Substitutions in an antibody Fv designed against a Microcella truncated hemoglobin

The target was the group 1 truncated hemoglobin from Microcella.

Target sequence: MMTLYERLGGAAAVEQLVDELSRRLLDDPRLGPAFAELNLDILQQHRAAYLTVILDGPEEYEGRSMREAHQPLGLTADDMDAFLVVLRGVLEDAAVDGSDASAVVRAIERLRPAIVAADPPRP

Starting Fv, numbered sequentially along each chain: VH: QVQLVQSGAEMKKPGASVKVSCKASGYTFTGYFIHWVRQAPGQGLEWMGWIEPNSGNTNYAQKFQDWVTMTRDTSINTAYMELRLRSDDTAVYYCARSFIGDPFFEFDDWGQGTLVTVSS VL: DIQMTQSPSFLSASVGDRVTITCRASQGISKFLAWYQQKPGKAPKLLIYAASSLERGVPSRFGGSGSGTEFTLTISSLQPEDFATYYCQQSGSYPFTFGPGTKVEIK

Backbone model:
Amino acid sequence: MMTLYERLGGAAAVEQLVDELSRRLLDDPRLGPAFAELNLDILQQHRAAYLTVILDGPEEYEGRSMREAHQPLGLTADDMDAFLVVLRGVLEDAAVDGSDASAVVRAIERLRPAIVAADPPRP
Amino acid sequence: QVQLVQSGAEMKKPGASVKVSCKASGYTFTGYFIHWVRQAPGQGLEWMGWIEPNSGNTNYAQKFQDWVTMTRDTSINTAYMELRLRSDDTAVYYCARSFIGDPFFEFDDWGQGTLVTVSS
Amino acid sequence: DIQMTQSPSFLSASVGDRVTITCRASQGISKFLAWYQQKPGKAPKLLIYAASSLERGVPSRFGGSGSGTEFTLTISSLQPEDFATYYCQQSGSYPFTFGPGTKVEIK
């Protein structure tokens, strides 16, 4: 049975999607400034592997570890919404099959409670 | 519980190679980068690079690019670091993991270290 | 390469003292900084990630702060088991680099 990662075309295809996603995030008026601070070359090398974990990894990554990884970023629900709009556009423009594109978006949407900060940490 | 268990100490001459193993248990091996970090006696810590276990992709610090090879065997949850040794490569070599879903690359678990001694 | 410096290189303090260790990056690294404790003969142990987030199982007397180029590790009430060397580590740019360490001794 093919994983979602494999259906997207494996490492080469995922890397192309990540490259385009990163380029659009830098150009996005809302997300661009924050994304530029995340040192994109590190994130590009990390994002393909990240998608493997998110799309096809055990569910145990989806809760506590994801929260610990993302809560310090202080991301808002609006930031998450903007990210998902950019992601959908990348998948559509790459002609990703509609059901696979929906599966990608749903996998990331399920992580919203872990990724979006409730309140900023107090000093 | 999470463990990274490394192979035993090695004594080598300059020009030889050493291959250090790092066996993971207690977690999903393919969810974490494996990093290699070394520490010369009485010195600080030096990052050498990482391997991503799903693809086998590596990222080496420029200093080690021509000298180190990192590999893994996902069937036995083991990462390897092979280094062509020079006389100044005596150090304790650590493996450490970082969660692939984590943009901060913190090393939350470490192997016990492997002393590699290089002497003529 | 991003150069990391730490100050002081060495300090001696009494049990119960508040200790502050400073780490400085040669260029901005946002919050991409971790702190480790290393005892003689042992692997480093993660204390703080993302500049200020406390790792699970680490006592609450440890705290981190800072962003950009200047970061601090604070131990609010030094305990005998805190005798160790402390390292900062940046992950804002490749290659990842560590500070030179701060050795803490208990009087």

All structures and outcomes described here were computed, and none was measured.

The first candidate carried VL I29N. Following this substitution, the target was predicted to be bound less well than by the starting design, which remained the running best. VL Ile29, in CDR-L1, had made no consistent target contact, and the asparagine could not be placed reliably, so contacts did not explain the loss. A hydrophobic residue here commonly anchors the loop, and a polar one may have loosened it.

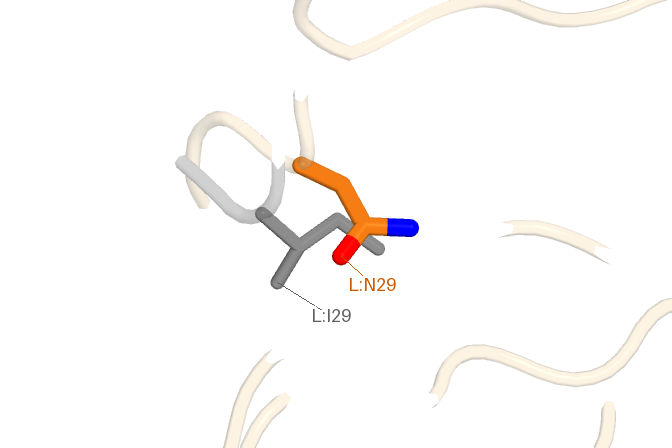
VL I29N, with the old side chain gray and the new one orange; target residues, blue in other close-ups, were too distant to be drawn. In every panel, a dashed line is a polar contact in that particular model; the discussion ignores those that don't recur across predictions.

The second candidate combined VL R56Y and VL Y94W, and its predicted binding was diminished. In the running best, VL Arg56 in CDR-L2 formed a salt bridge with target Glu68, despite lying against the like-charged target Arg64, and VL Tyr94 in CDR-L3 rested on target Ile42. Neither replacement had a dependable modelled position. Tyrosine could not have kept the salt bridge, but the bulkier tryptophan may also have contributed.

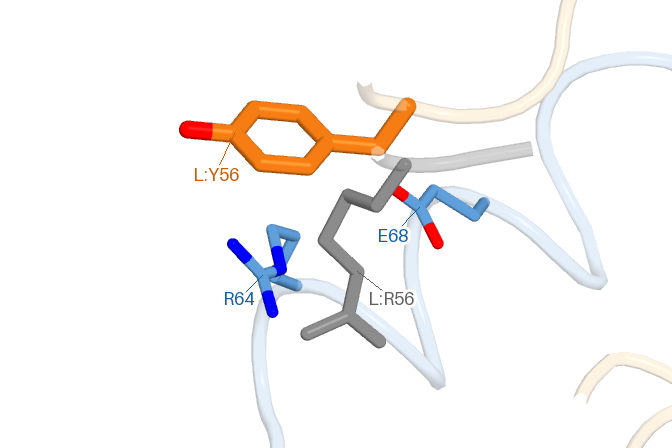
VL R56Y, with target Arg64 and Glu68.

The computed affinity conferred by VH F33L with VL F32Y roughly equalled that of the running best, and the pair was not kept. VH Phe33 in CDR-H1 had lain against target His46, and VL Phe32 in CDR-L1 against target Leu38. The new geometry was uncertain, although leucine preserved hydrophobic character and tyrosine an aromatic ring, which may explain the tolerance.

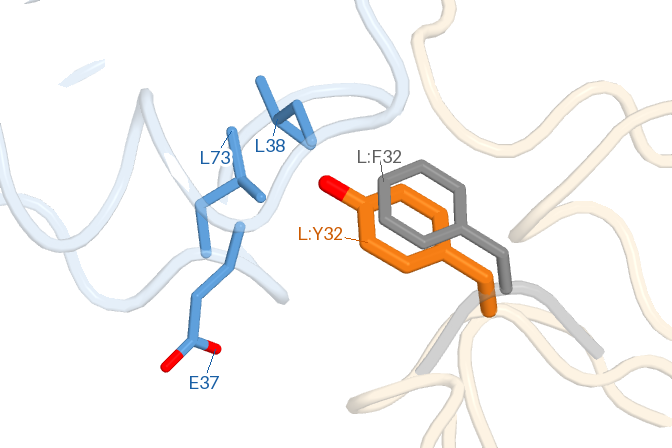
VL F32Y, with target Glu37, Leu38 and Leu73.

The pairing of VH F33E and VL S53W registered as a predicted affinity gain and became the running best. VH Glu33 stayed against target His46 and added a hydrogen bond that phenylalanine could not make. In CDR-L2, VL Ser53 had only grazed target Pro72, whereas the broad tryptophan ring covered target Gln71 and Pro72. Contacts also appeared between VH Phe105 and target Leu43, and between VL Tyr49 and target Pro72. Either substitution, or both, could have produced the gain.

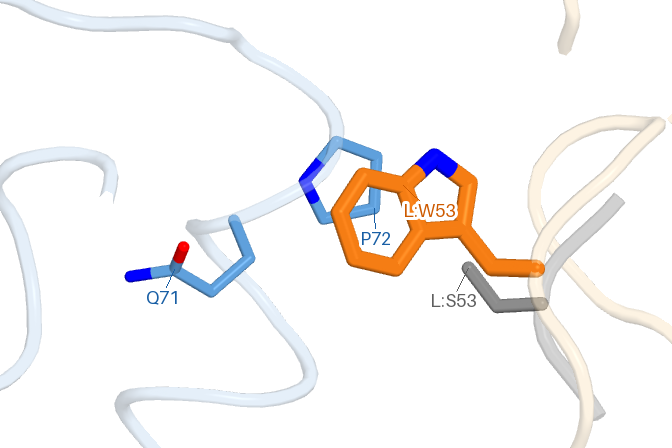
VL S53W, with target Gln71 and Pro72.

What VH T28S and VL S30T produced together was weaker predicted binding, and both were discarded. VH Thr28 in CDR-H1 had brushed target Pro58, Glu60 and Tyr61, while serine, a methyl group smaller, held no consistent contact. In CDR-L1, VL Thr30 skimmed target Glu37 just as the serine had. The only apparent loss was thus in VH, though it was too marginal to establish the cause.

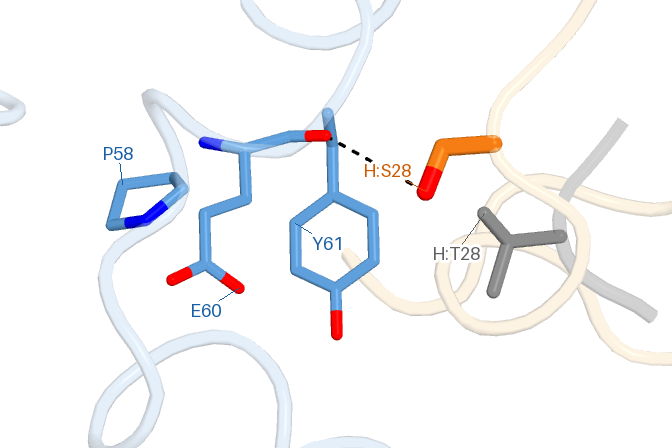
VH T28S, with target Pro58, Glu60 and Tyr61.

Checked in silico, the candidate bearing VH G26W, VH E52Y and VL Y94E looked like a downgrade from the running best. VH Gly26 in CDR-H1 had lacked a stable target contact, VH Glu52 in CDR-H2 had met target Ala49, and VL Tyr94 had met target Ile42. None of the new side chains could be located with confidence. A carboxylate beside the nonpolar isoleucine was one plausible liability, but it was not tested alone.

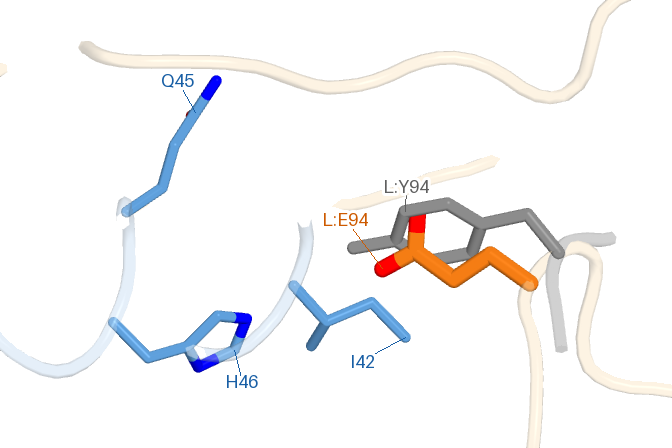
VL Y94E, with target Ile42, Gln45 and His46.

Following VH Y27A, VL Y49P and VL S93R, the target was predicted to be bound far less well than by the running best. The framework residue VL Tyr49 had hydrogen-bonded to the backbone of target Glu68 and lain against that residue and target Pro72. VH Tyr27 in CDR-H1 had made no regular contact, and VL Ser93 in CDR-L3 had scarcely reached target Asn39 and Ile42. The new arrangement was unresolved. Proline removed the ring and hydroxyl and may have distorted the framework strand, although the other substitutions could have shared responsibility.

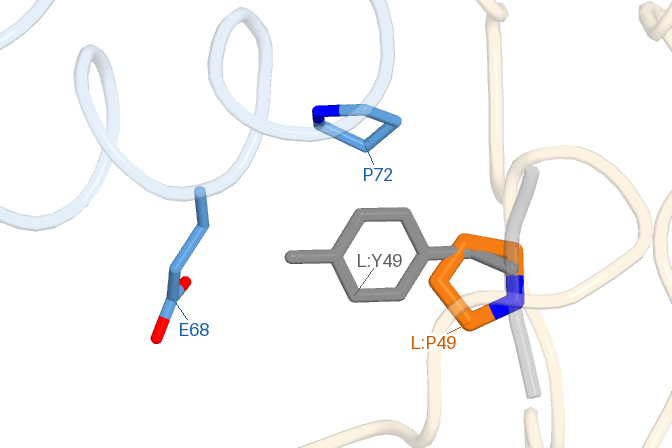
VL Y49P, with target Glu68 and Pro72.

The next candidate carried VH E52I alone; predicted binding was enhanced, and it became the running best. Glutamate had contacted target Ala49, and isoleucine reached target His46 as well, suggesting that a compact nonpolar side chain suited this patch. VH Pro103 also gained contact with target Leu43. The improvement came even though VL Tyr49 lost its hydrogen bond, and VH Glu106 and VH Asp108 now lay near the like-charged target Glu68.

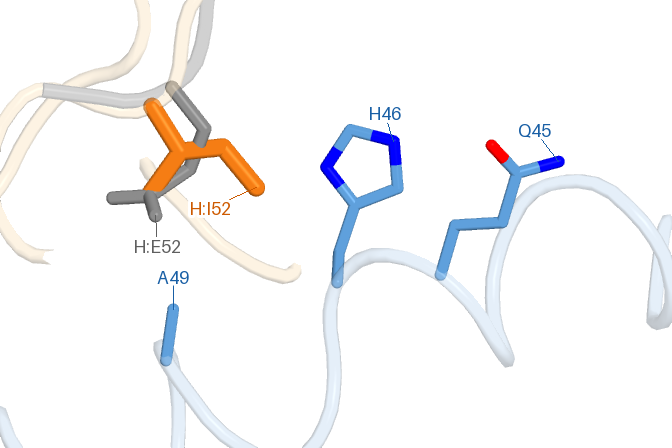
VH E52I, with target Gln45, His46 and Ala49.

The modelled affinity conferred by VL Y49R trailed that of the running best. Arginine contacted target Glu68 and restored the hydrogen bond to its backbone, and the acidic VH residues no longer crowded that glutamate. However, the tyrosine's contact with target Pro72 disappeared. Aromatic packing against the proline ring was probably worth more than these polar gains.

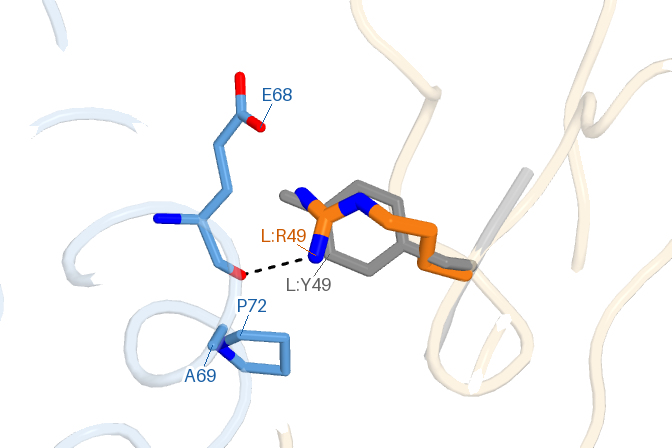
VL Y49R, with target Glu68, Ala69 and Pro72.

VH G31L registered as roughly neutral for predicted affinity and was not adopted on this test. The CDR-H1 glycine had hardly touched target Val53, while leucine lay against both target Val53 and Glu62. VH Tyr32 and VH Phe99 also reached target Glu62, but the phenylalanine left target Tyr61. These gains and losses may have cancelled.

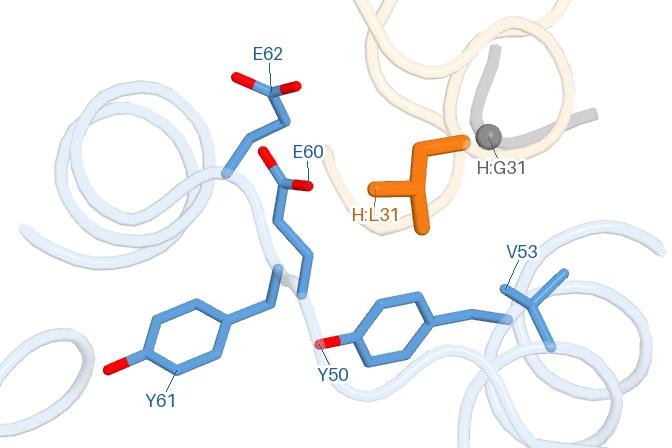
VH G31L, with target Tyr50, Val53, Glu60, Tyr61 and Glu62.

What VH G31L produced alongside VH D102S and VL F32R was tighter predicted binding, and all three entered the running best. VH Leu31 again met target Val53, and VH Ser102 in CDR-H3 kept the aspartate's contact with target Ala69. VL Phe32 had rested on target Leu38 and Asn39, whereas arginine only grazed target Glu37, Leu38 and Leu43. Target Glu68 regained its backbone hydrogen bond from VL Tyr49, gained packing from VL Arg56, and was no longer close to VH Glu106 and VH Asp108. Because the leucine alone had been neutral, the gain probably required at least one of its companions. Both made the binder less negative, which may have suited a surface bearing target Glu37 and Glu68.

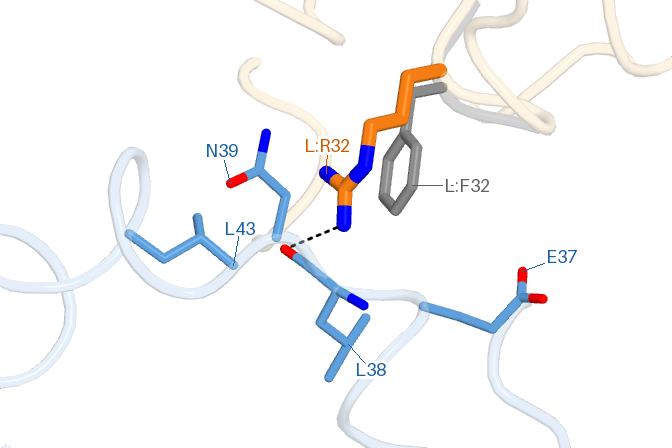
VL F32R, with target Glu37, Leu38, Asn39 and Leu43.

Evaluated computationally, VH F105V appeared to be a poorer binder than the running best. This CDR-H3 phenylalanine had spanned target Ile42, Leu43 and His46, and valine retained only the histidine. Hydrophobicity was apparently insufficient without the reach of the ring.

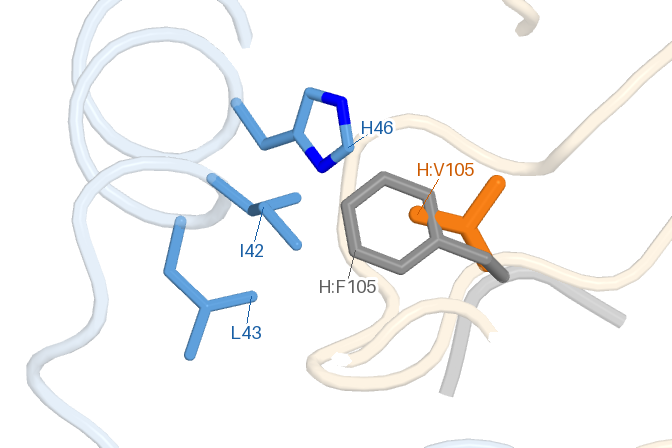
VH F105V, with target Ile42, Leu43 and His46.

Following VL G92A, the target was expected to be bound about as well as by the running best, and glycine was retained. Both residues made only glancing contact with target Ile42 from CDR-L3, so the added methyl group seemed to be accommodated without benefit.

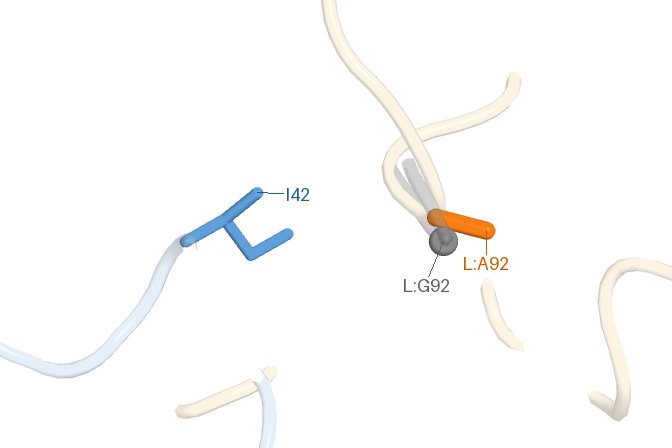
VL G92A, with target Ile42.

Another candidate joined VH T30K and VH I100L; predicted binding was enhanced, and both were kept. In CDR-H1, threonine had just brushed target Val53, whereas lysine lay against it, presumably through its long aliphatic stem. In CDR-H3, leucine contacted target His46, Ala49 and Tyr50, as isoleucine had, while VL Arg56 lost some packing with target Glu68. The lysine's reach or the leucine's different branching could have helped, but their effects were not separated.

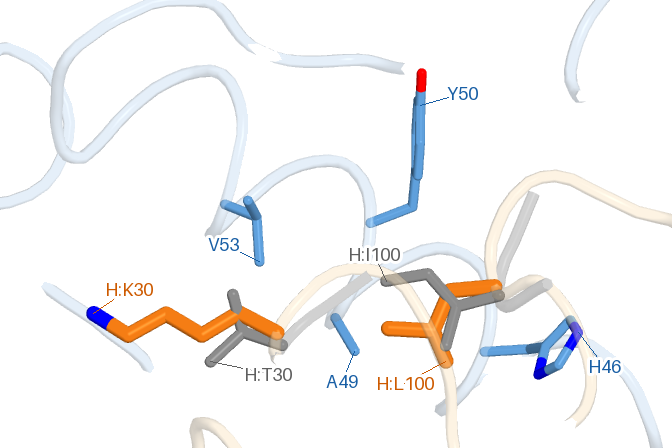
VH I100L and VH T30K, with target His46, Ala49, Tyr50 and Val53.

That candidate was the best overall, with a confidently modelled interface and far better predicted binding than the starting design. It carried VH T30K, G31L, F33E, E52I, I100L and D102S, together with VL F32R and S53W.

Final Fv: VH: QVQLVQSGAEMKKPGASVKVSCKASGYTFKLYEIHWVRQAPGQGLEWMGWIIPNSGNTNYAQKFQDWVTMTRDTSINTAYMELRLRSDDTAVYYCARSFLGSPFFEFDDWGQGTLVTVSS VL: DIQMTQSPSFLSASVGDRVTITCRASQGISKRLAWYQQKPGKAPKLLIYAASWLERGVPSRFGGSGSGTEFTLTISSLQPEDFATYYCQQSGSYPFTFGPGTKVEIK

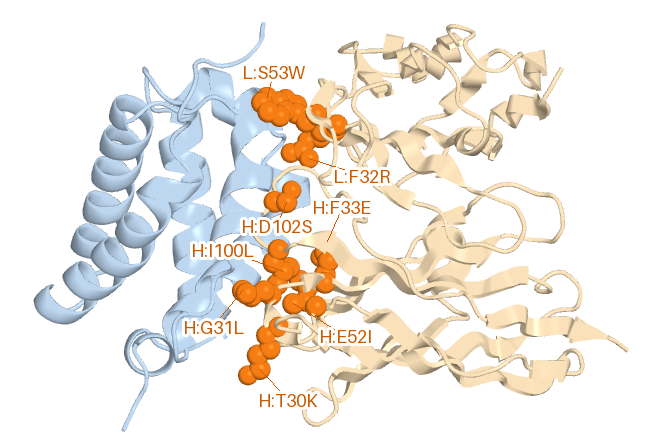
The final complex, with the target pale blue, the binder pale orange and the side chains that differed from the start as orange spheres.

Overall, the predictions favored surrounding target His46 with a hydrogen-bond partner, VH Glu33, and covering the adjacent helical surface from target Ile42 to Tyr50 with nonpolar side chains: aliphatic VH Ile52 and VH Leu100, and aromatic VH Phe99, VH Phe105 and VL Tyr94. Around target Pro72 they favored the rings of VL Tyr49, VL Trp53 and VH Phe104. The preferred design also placed the long side chains of VH Lys30 and VH Leu31 on target Val53, paired VL Arg56 with target Glu68, and was made less negative by VH Ser102 and VL Arg32. Single substitutions directly supported only VH Ile52, VH Phe105 and VL Tyr49. The predictions disfavored shrinking VH Phe105, removing the ring of VL Tyr49 and making VL Ile29 polar, and, less conclusively, replacing VL Arg56 or VL Tyr94.